# A Helical Minibinder on a Ribonuclease 3 Domain

The target is the RNase III domain of Ribonuclease 3 from Symbiobacterium thermophilum, an enzyme family that cuts double-stranded RNA. The binder is an 82-residue minibinder. Every structure and every verdict on binding below is computed, not measured at the bench.

Target sequence: RAWCAEALGYEFRDESLLLEALTHTTYANEHPRARANERLEFLGDSVLGMVIAAHLYERYPDLPEGELTKIRAAVVCEPSLAERARVLGIGRHMRFGRGEAVSGRDRDSTLSDAFEAVVGALYLDGG

Starting binder: SLQMERAEKALVRLIKELAKDAAPHVVKEAGKLKRELEKGGMSPERAERLVEKIKEDLKDFPDEVEETAKRVLKALFEARAQ

Computed backbone of the complex, before any changes:
Amino acid sequence: RAWCAEALGYEFRDESLLLEALTHTTYANEHPRARANERLEFLGDSVLGMVIAAHLYERYPDLPEGELTKIRAAVVCEPSLAERARVLGIGRHMRFGRGEAVSGRDRDSTLSDAFEAVVGALYLDGG
Amino acid sequence: SLQMERAEKALVRLIKELAKDAAPHVVKEAGKLKRELEKGGMSPERAERLVEKIKEDLKDFPDEVEETAKRVLKALFEARAQ
């Protein structure tokens, strides 16, 4: 909670959204009432993609669609998303299953997914 | 609403920070982008100019993306409020 205000500059109205965003699927497999962050990741990916796509569309009117897609992917790539997650300290606030808790907190794919899930949670909690 | 404005600001900030990180990754991928543009039929000269334009644009990218993020997210949140 205090981490959220410090790292994100935001205080969640529905804290269950943040908790869900920070829940790895291995934790949810072990805890029936918990939801993994996969649906929030799906939403967050769309939020990020919308902004970047809108920007690239306006900035590069002569680029073919296939190239706009490739540039968007280079801007919103797993290493960049994971680095943002590390700067924010997301990994240490995530919930993992017992077998994943040691190694997963610093895995690029895990951190990237969680960053996008936090974006999805922010979007939902703001509306 | 105040919560909406706070969420918008947080998201805009996160997206701006992500955009700051884009430059190293675009530079690292520049050879791939150039090759893909050429495979798609773009002349080597046009592909090189486009890649160089993108690299040059990266210095202003965070501020420009920030402005796009503000506009897009405000519109999205306003649509949800209706």

## The site and the starting interface

The target offers a largely helical surface. Its greasy residues include Leu48, Val51, Val75, Leu81, Phe115 and Leu122, and charged ones, among them Arg59, Glu67, Lys70 and Arg84, lie around them. Two binder helices cover this surface. On helix 1, Leu11, Leu14 and Ile15 meet the greasy residues, while Glu17 and Asp21 pair with Arg84. On helix 2, Asp57 and Glu64 pair with Arg59, and Phe61, Val72 and Phe77 add apolar contact. This starting binder is the first reference; each design makes one change to the reference of the moment.

## Opposite Arg84 and the end of helix 2

The first design is p.Glu17Gly, in helix 1. Glu17 packs on the target's Arg84 and forms a salt bridge with it. If the change goes ahead, the reference is predicted to be matched as a binder of the target, so it stays. Gly17 has no side chain to offer, but its backbone hydrogen-bonds to Arg84. The binder's Asp21 also pairs with Arg84 in the reference, which may cushion the loss.

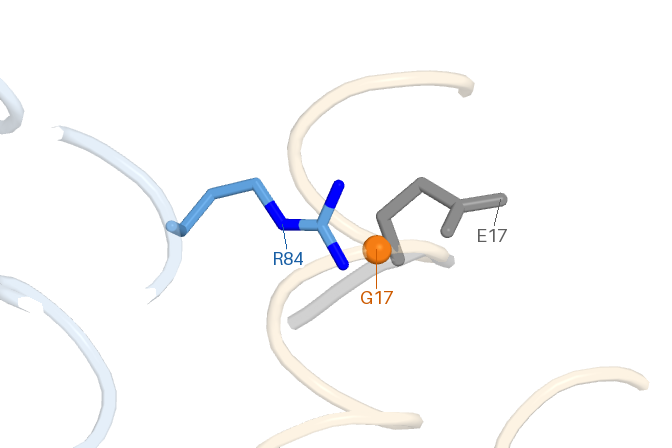
Close-up of p.Glu17Gly beside the target's Arg84, with the old side chain gray, the new one orange and the target's residues blue. Throughout, dashed lines are the polar contacts of just the one model drawn; some don't hold up in repeat predictions, and the text doesn't count them.

Next comes p.Arg80Lys, near the end of helix 2. Arg80 packs on the target's Tyr123 and Gly127, and its side chain hydrogen-bonds to the backbone of Tyr123 and Leu124. Toward the target, this variant is predicted to be neither stronger nor weaker, and the reference is kept. Lys80 reproduces all of these contacts, plausibly because it too is long and positively charged.

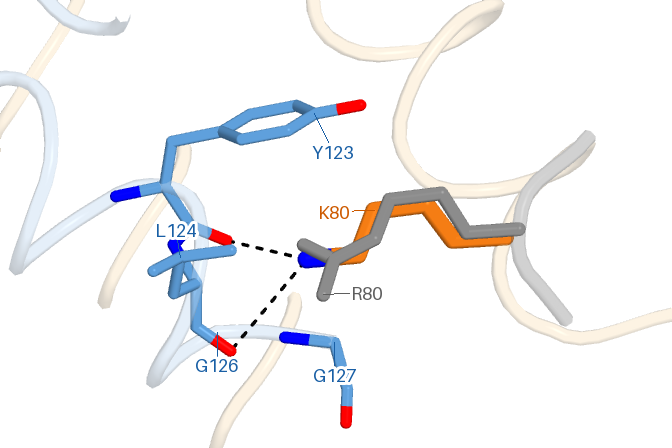
Close-up of p.Arg80Lys with the target's Tyr123, Leu124, Gly126 and Gly127.

## Around Lys70 and His55

The design p.Leu37Phe changes a helix 1 residue that only grazes the target's Glu67. If it is introduced, the predicted verdict for binding is improvement, and the reference now carries Phe37. The new ring packs on Glu67, Lys70 and Ile71. Elsewhere, the binder's Met42 gains contact with Glu67, while Ile54 loses Tyr60. The larger aromatic surface probably helps by reaching target residues that leucine leaves uncovered.

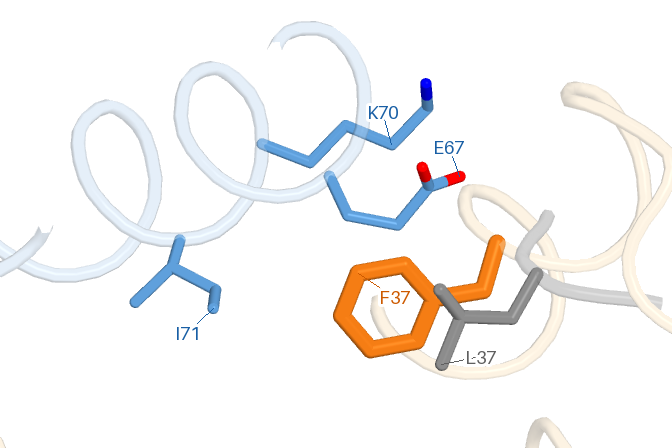
Close-up of p.Leu37Phe with the target's Glu67, Lys70 and Ile71.

On helix 2, p.Val65Thr replaces a residue that packs on the target's Ile52 and His55. Put simply, the change is predicted to make this binder stick to the target just as before, and the reference stands. Thr65 makes only faint contact with Val51, Ile52 and His55. The two side chains are similar in size, which may limit the disturbance, though the thinner contacts alone would not suggest a tie.

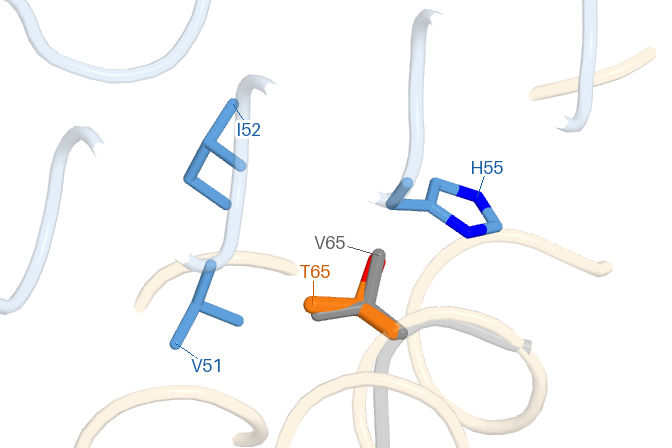
Close-up of p.Val65Thr with the target's Val51, Ile52 and His55.

## Where helix 1 begins

The change p.Gln3Thr falls at the start of helix 1. Gln3 packs on the target's Tyr10 and Arg13, hydrogen-bonds to Tyr10 and Asp125, and reaches the backbone of Glu11 with its side chain. Basically, the change is expected to push binding nowhere, and the reference is retained. Thr3 keeps the packing but none of the hydrogen bonds, and the binder's Ala10 loses Tyr10. Those polar contacts may therefore contribute little to the computed binding.

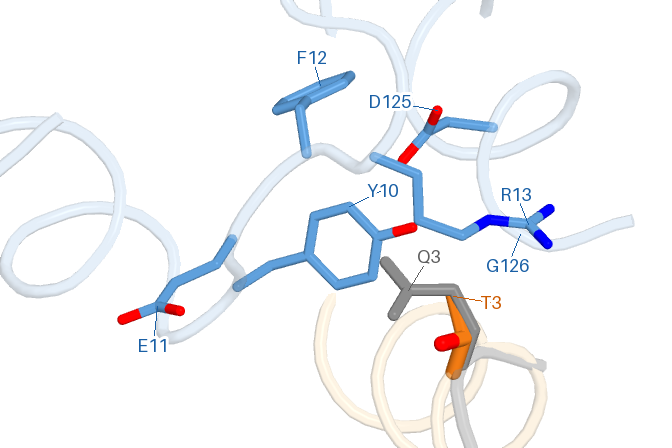
Close-up of p.Gln3Thr with the target's Tyr10, Glu11, Phe12, Arg13, Asp125 and Gly126.

Three residues along, p.Arg6Tyr alters another side chain that packs on the target's Tyr10. If the change goes ahead, the reference will, by prediction, be matched as a binder of the target; it remains in place. Tyr6 still packs on Tyr10, and the binder's Leu18 gains contact with Leu48. Both arginine and tyrosine have a flat group that can lie against an aromatic ring, a likely reason for the similar result.

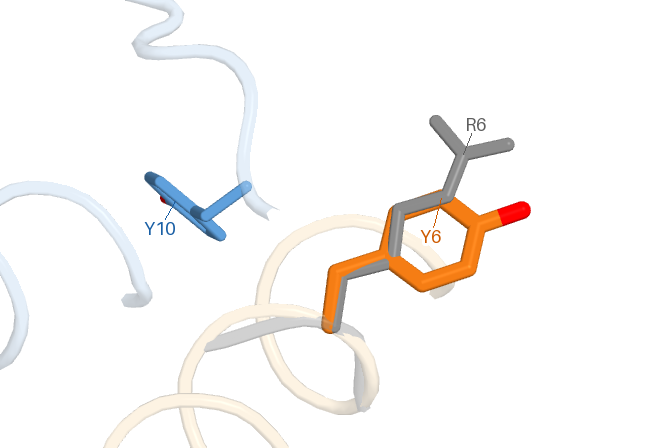
Close-up of p.Arg6Tyr with the target's Tyr10.

## The middle of helix 2

The design p.Thr68Val concerns a residue that packs on the target's Ala54 and His55 and hydrogen-bonds to His55. Built from the reference, this variant is modelled as neither stronger nor weaker toward the target, so nothing is carried forward. Val68 holds the packing and gives up the hydrogen bond. Valine nearly matches threonine in size, which probably preserves the fit.

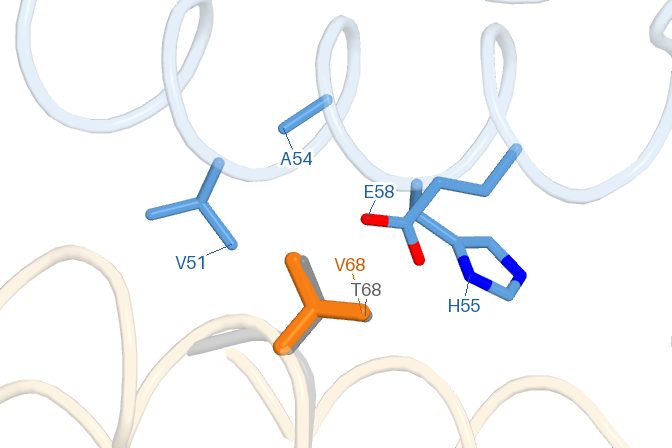
Close-up of p.Thr68Val with the target's Val51, Ala54, His55 and Glu58.

In p.Ile54Arg, a greasy helix 2 residue that packs on the target's Ile71 becomes a charged one. If it is introduced, the predicted verdict for binding is impairment, and a large one; the reference keeps Ile54. Arg54 packs on Tyr60 and Leu63 instead, while the binder's Leu33 and Glu36 lose contact with Lys70. New contacts evidently do not guarantee a gain: a likely cost is placing a positive charge where an apolar side chain had been.

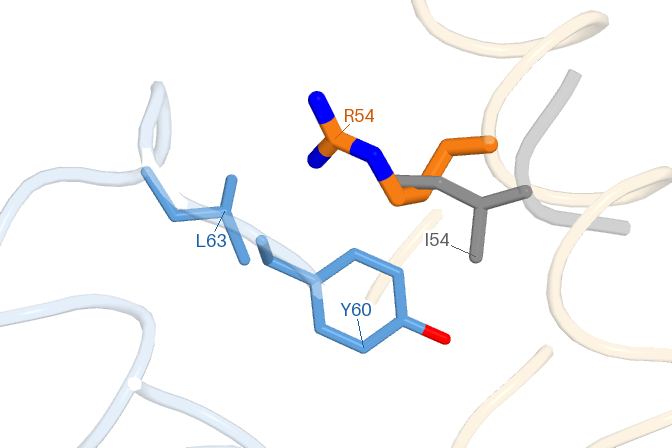
Close-up of p.Ile54Arg with the target's Tyr60 and Leu63, the old binder laid onto the new pose.

## Helix 1 beginning, revisited

Position 3 returns with p.Gln3Ile, which swaps the same hydrogen-bonding glutamine for a purely apolar side chain. Put simply, the change is predicted to make this binder stick to the target just as before. The reference keeps Gln3. Ile3 packs only on the target's Arg13, and the binder's Ala10 again loses Tyr10. As with threonine, the missing hydrogen bonds appear to carry little weight.

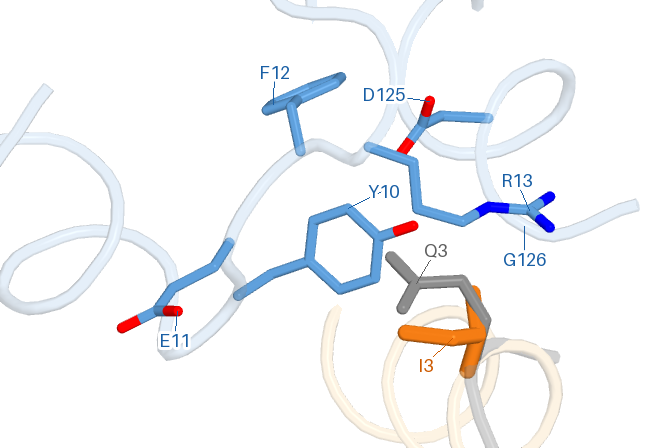
Close-up of p.Gln3Ile with the target's Tyr10, Glu11, Phe12, Arg13, Asp125 and Gly126.

Beside it, p.Met4Tyr replaces a residue with only slight contact to the target's Gly126. Basically, the change is expected to push binding nowhere, and Met4 stays in the reference. Residue 4 now shares a backbone-to-backbone hydrogen bond with Gly126. That bond does not involve the new ring, so the larger side chain itself probably adds little.

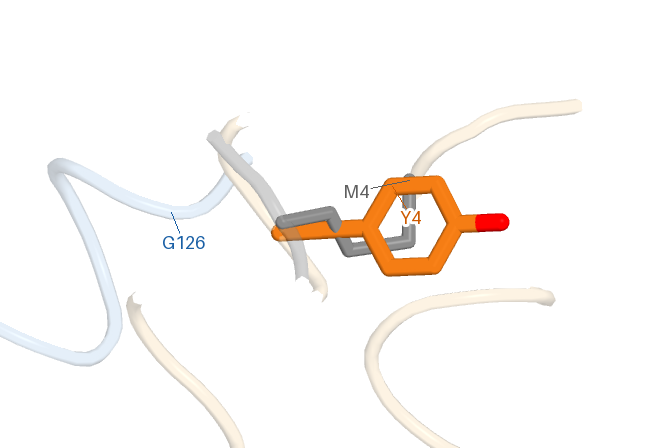
Close-up of p.Met4Tyr with the target's Gly126.

The change p.Gln3Ser puts a small polar residue in place of Gln3 and its contacts with Tyr10, Glu11, Arg13 and Asp125. If it goes ahead, the reference is predicted to be matched as a binder of the target, and it is kept. Ser3 packs on and hydrogen-bonds to the target's Arg13 alone. Once more, a shorter list of contacts seems to cost little here.

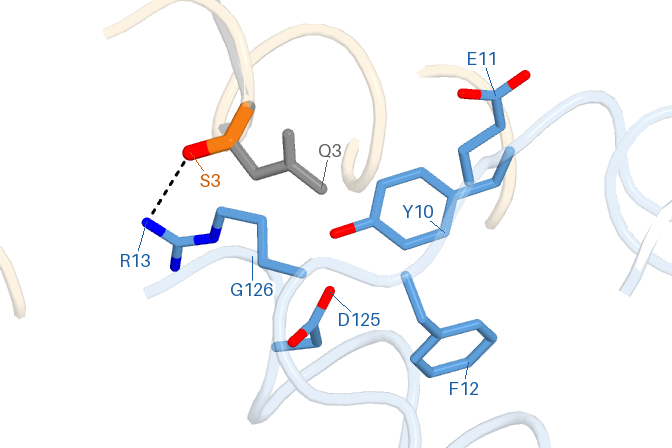
Close-up of p.Gln3Ser with the target's Tyr10, Glu11, Phe12, Arg13, Asp125 and Gly126.

With p.Gln3Arg, the same glutamine gives way to a long, positively charged side chain. Toward the target, the variant is predicted to be neither stronger nor weaker, and the reference is unchanged. Arg3 still packs on Tyr10 and Arg13 and hydrogen-bonds to the backbone of Glu11, but its charge sits near the like charge of the target's Arg13. The retained contacts may offset that repulsion.

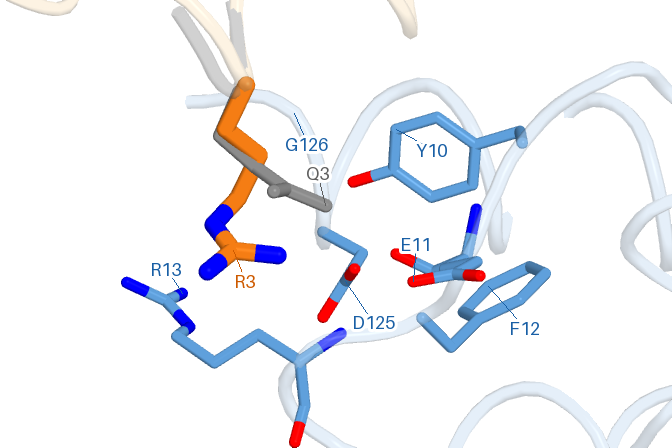
Close-up of p.Gln3Arg with the target's Tyr10, Glu11, Phe12, Arg13, Asp125 and Gly126.

## The middle of helix 1

The design p.Leu18Phe alters a residue that packs on the target's Ser80, Leu81 and Arg84. If it is introduced, the predicted verdict for binding is improvement, and the reference now carries Phe18 as well as Phe37. Phe18 gives up Arg84 but packs on Leu48, Val75, Val76, Ser80, Leu81 and Phe115. The binder's Asp21 also gains a hydrogen bond to the backbone of Arg84. A larger aromatic side chain among mostly greasy neighbors is the likely benefit.

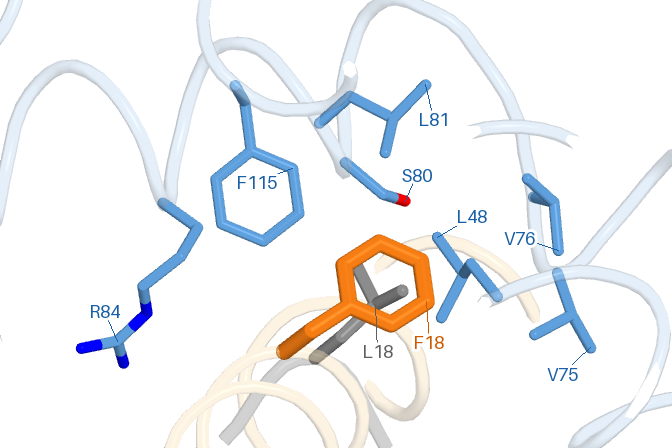
Close-up of p.Leu18Phe with the target's Leu48, Val75, Val76, Ser80, Leu81, Arg84 and Phe115.

## Beside Glu67

In the loop between the helices, p.Met42Gln replaces a methionine that packs on the target's Glu67. Put simply, the change is predicted to make this binder stick to the target just as before, and Met42 is kept. Gln42 hardly meets Glu67, and the binder's Ile54 loses Tyr60. An apolar side chain against a charged one may have been worth little to begin with.

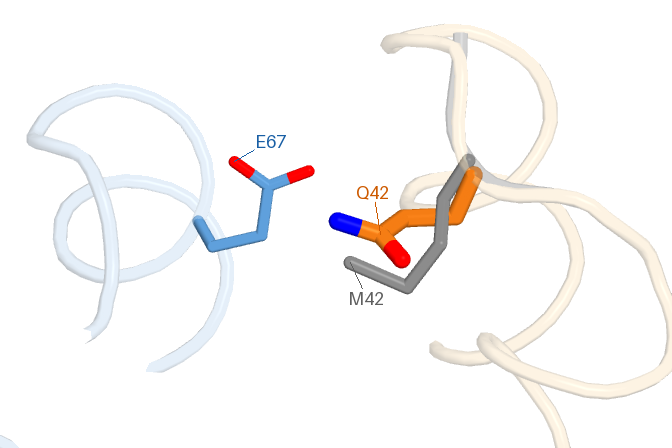
Close-up of p.Met42Gln with the target's Glu67.

The change p.Phe37Leu restores the original leucine at a position where phenylalanine packs on the target's Glu67, Lys70 and Ile71. Basically, it is expected to push binding nowhere, so the reference keeps Phe37. Leu37 still packs on Glu67 and Lys70, and the binder's Leu33 picks up Ile71, which may compensate. The ring's earlier advantage thus seems to depend on the rest of the design.

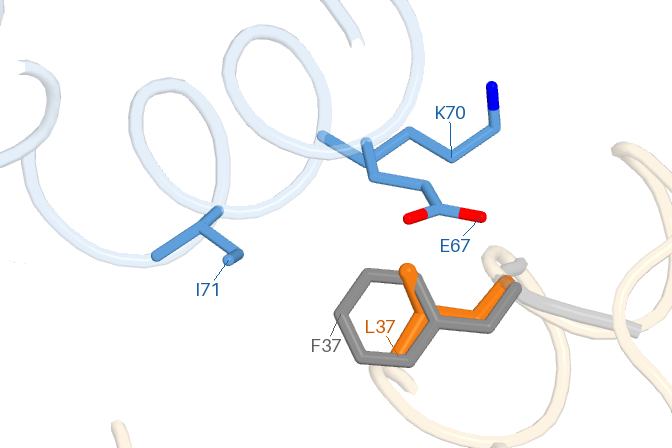
Close-up of p.Phe37Leu with the target's Glu67, Lys70 and Ile71.

Back in the loop, p.Met42Asn again removes the methionine that packs on Glu67. If it goes ahead, the reference is predicted to be matched as a binder of the target, and it stands. Asn42 hydrogen-bonds to Glu67, while Ile54 loses Tyr60. Trading apolar contact for a polar one looks roughly neutral.

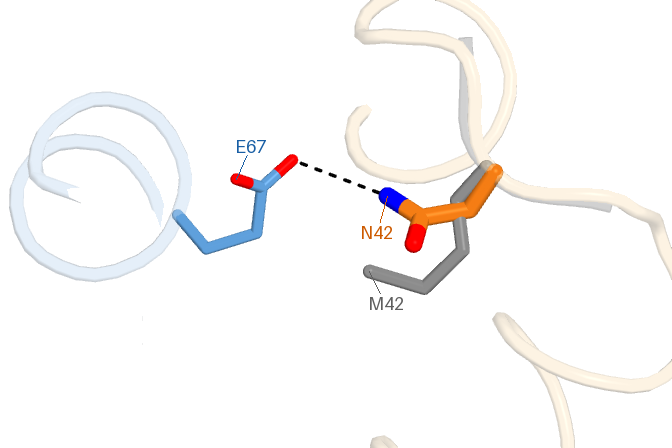
Close-up of p.Met42Asn with the target's Glu67.

## Facing the target's Ala7 and Gly9

The design p.Arg13Glu reverses a charge on helix 1. The binder's Arg13 lightly touches the target's Ala7, Leu8 and Gly9. Toward the target, the variant is predicted to be neither stronger nor weaker, and the reference keeps Arg13. Glu13 makes no lasting contact with the target. With so little contact at stake, even a reversed charge probably has little effect.

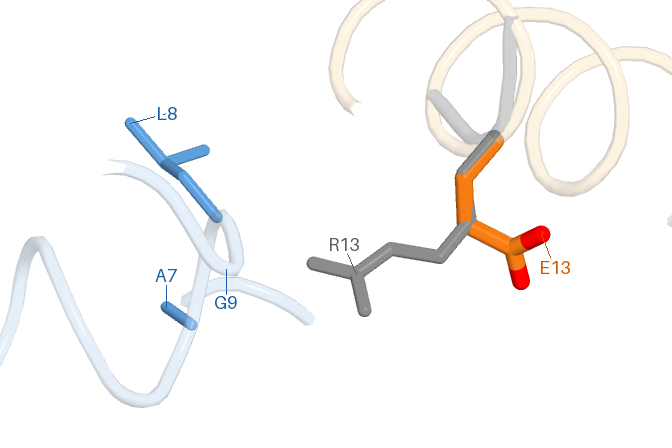
Close-up of p.Arg13Glu with the target's Ala7, Leu8 and Gly9.

## The final design

The best design is the starting binder with p.Leu18Phe/p.Leu37Phe. It is predicted to be a far better binder than the start, through a confidently modelled interface.

Final binder: SLQMERAEKALVRLIKEFAKDAAPHVVKEAGKLKREFEKGGMSPERAERLVEKIKEDLKDFPDEVEETAKRVLKALFEARAQ

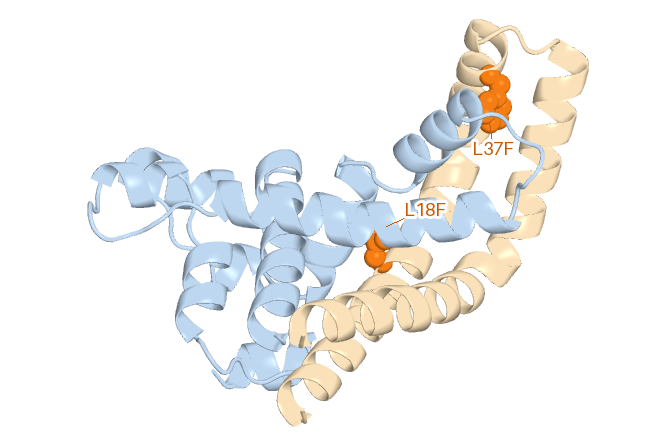
The whole final complex, with the target pale blue, the binder pale orange and the side chains that differ from the start shown as orange spheres.

## What this target wants from a binder

The predictions favor a greasy core flanked by matched charges. At position 18, they favor a large aromatic side chain against Leu48, Val75, Leu81 and Phe115. At position 37, phenylalanine helped before Phe18 was present, but leucine matched it afterward, so an apolar residue is favored there and the ring is optional. Position 54 calls for an apolar side chain near Tyr60 and Ile71; arginine there is the clearest thing to avoid.

Other positions were never varied, so their roles rest on modelled contacts alone. Leu11, Leu14, Ile15, Phe61, Val72 and Phe77 supply apolar surface, while acidic Asp57 and Glu64 suit the target's Arg59, and Asp21 suits Arg84.

Positions 3, 4, 6, 13, 17, 42, 65, 68 and 80 tolerated the changes tried, which leaves room to adjust other properties. That tolerance covers only those substitutions, one at a time. The broader lesson is that gaining or losing a listed contact does not by itself settle the predicted outcome: what matters more is whether the side chain suits its surroundings.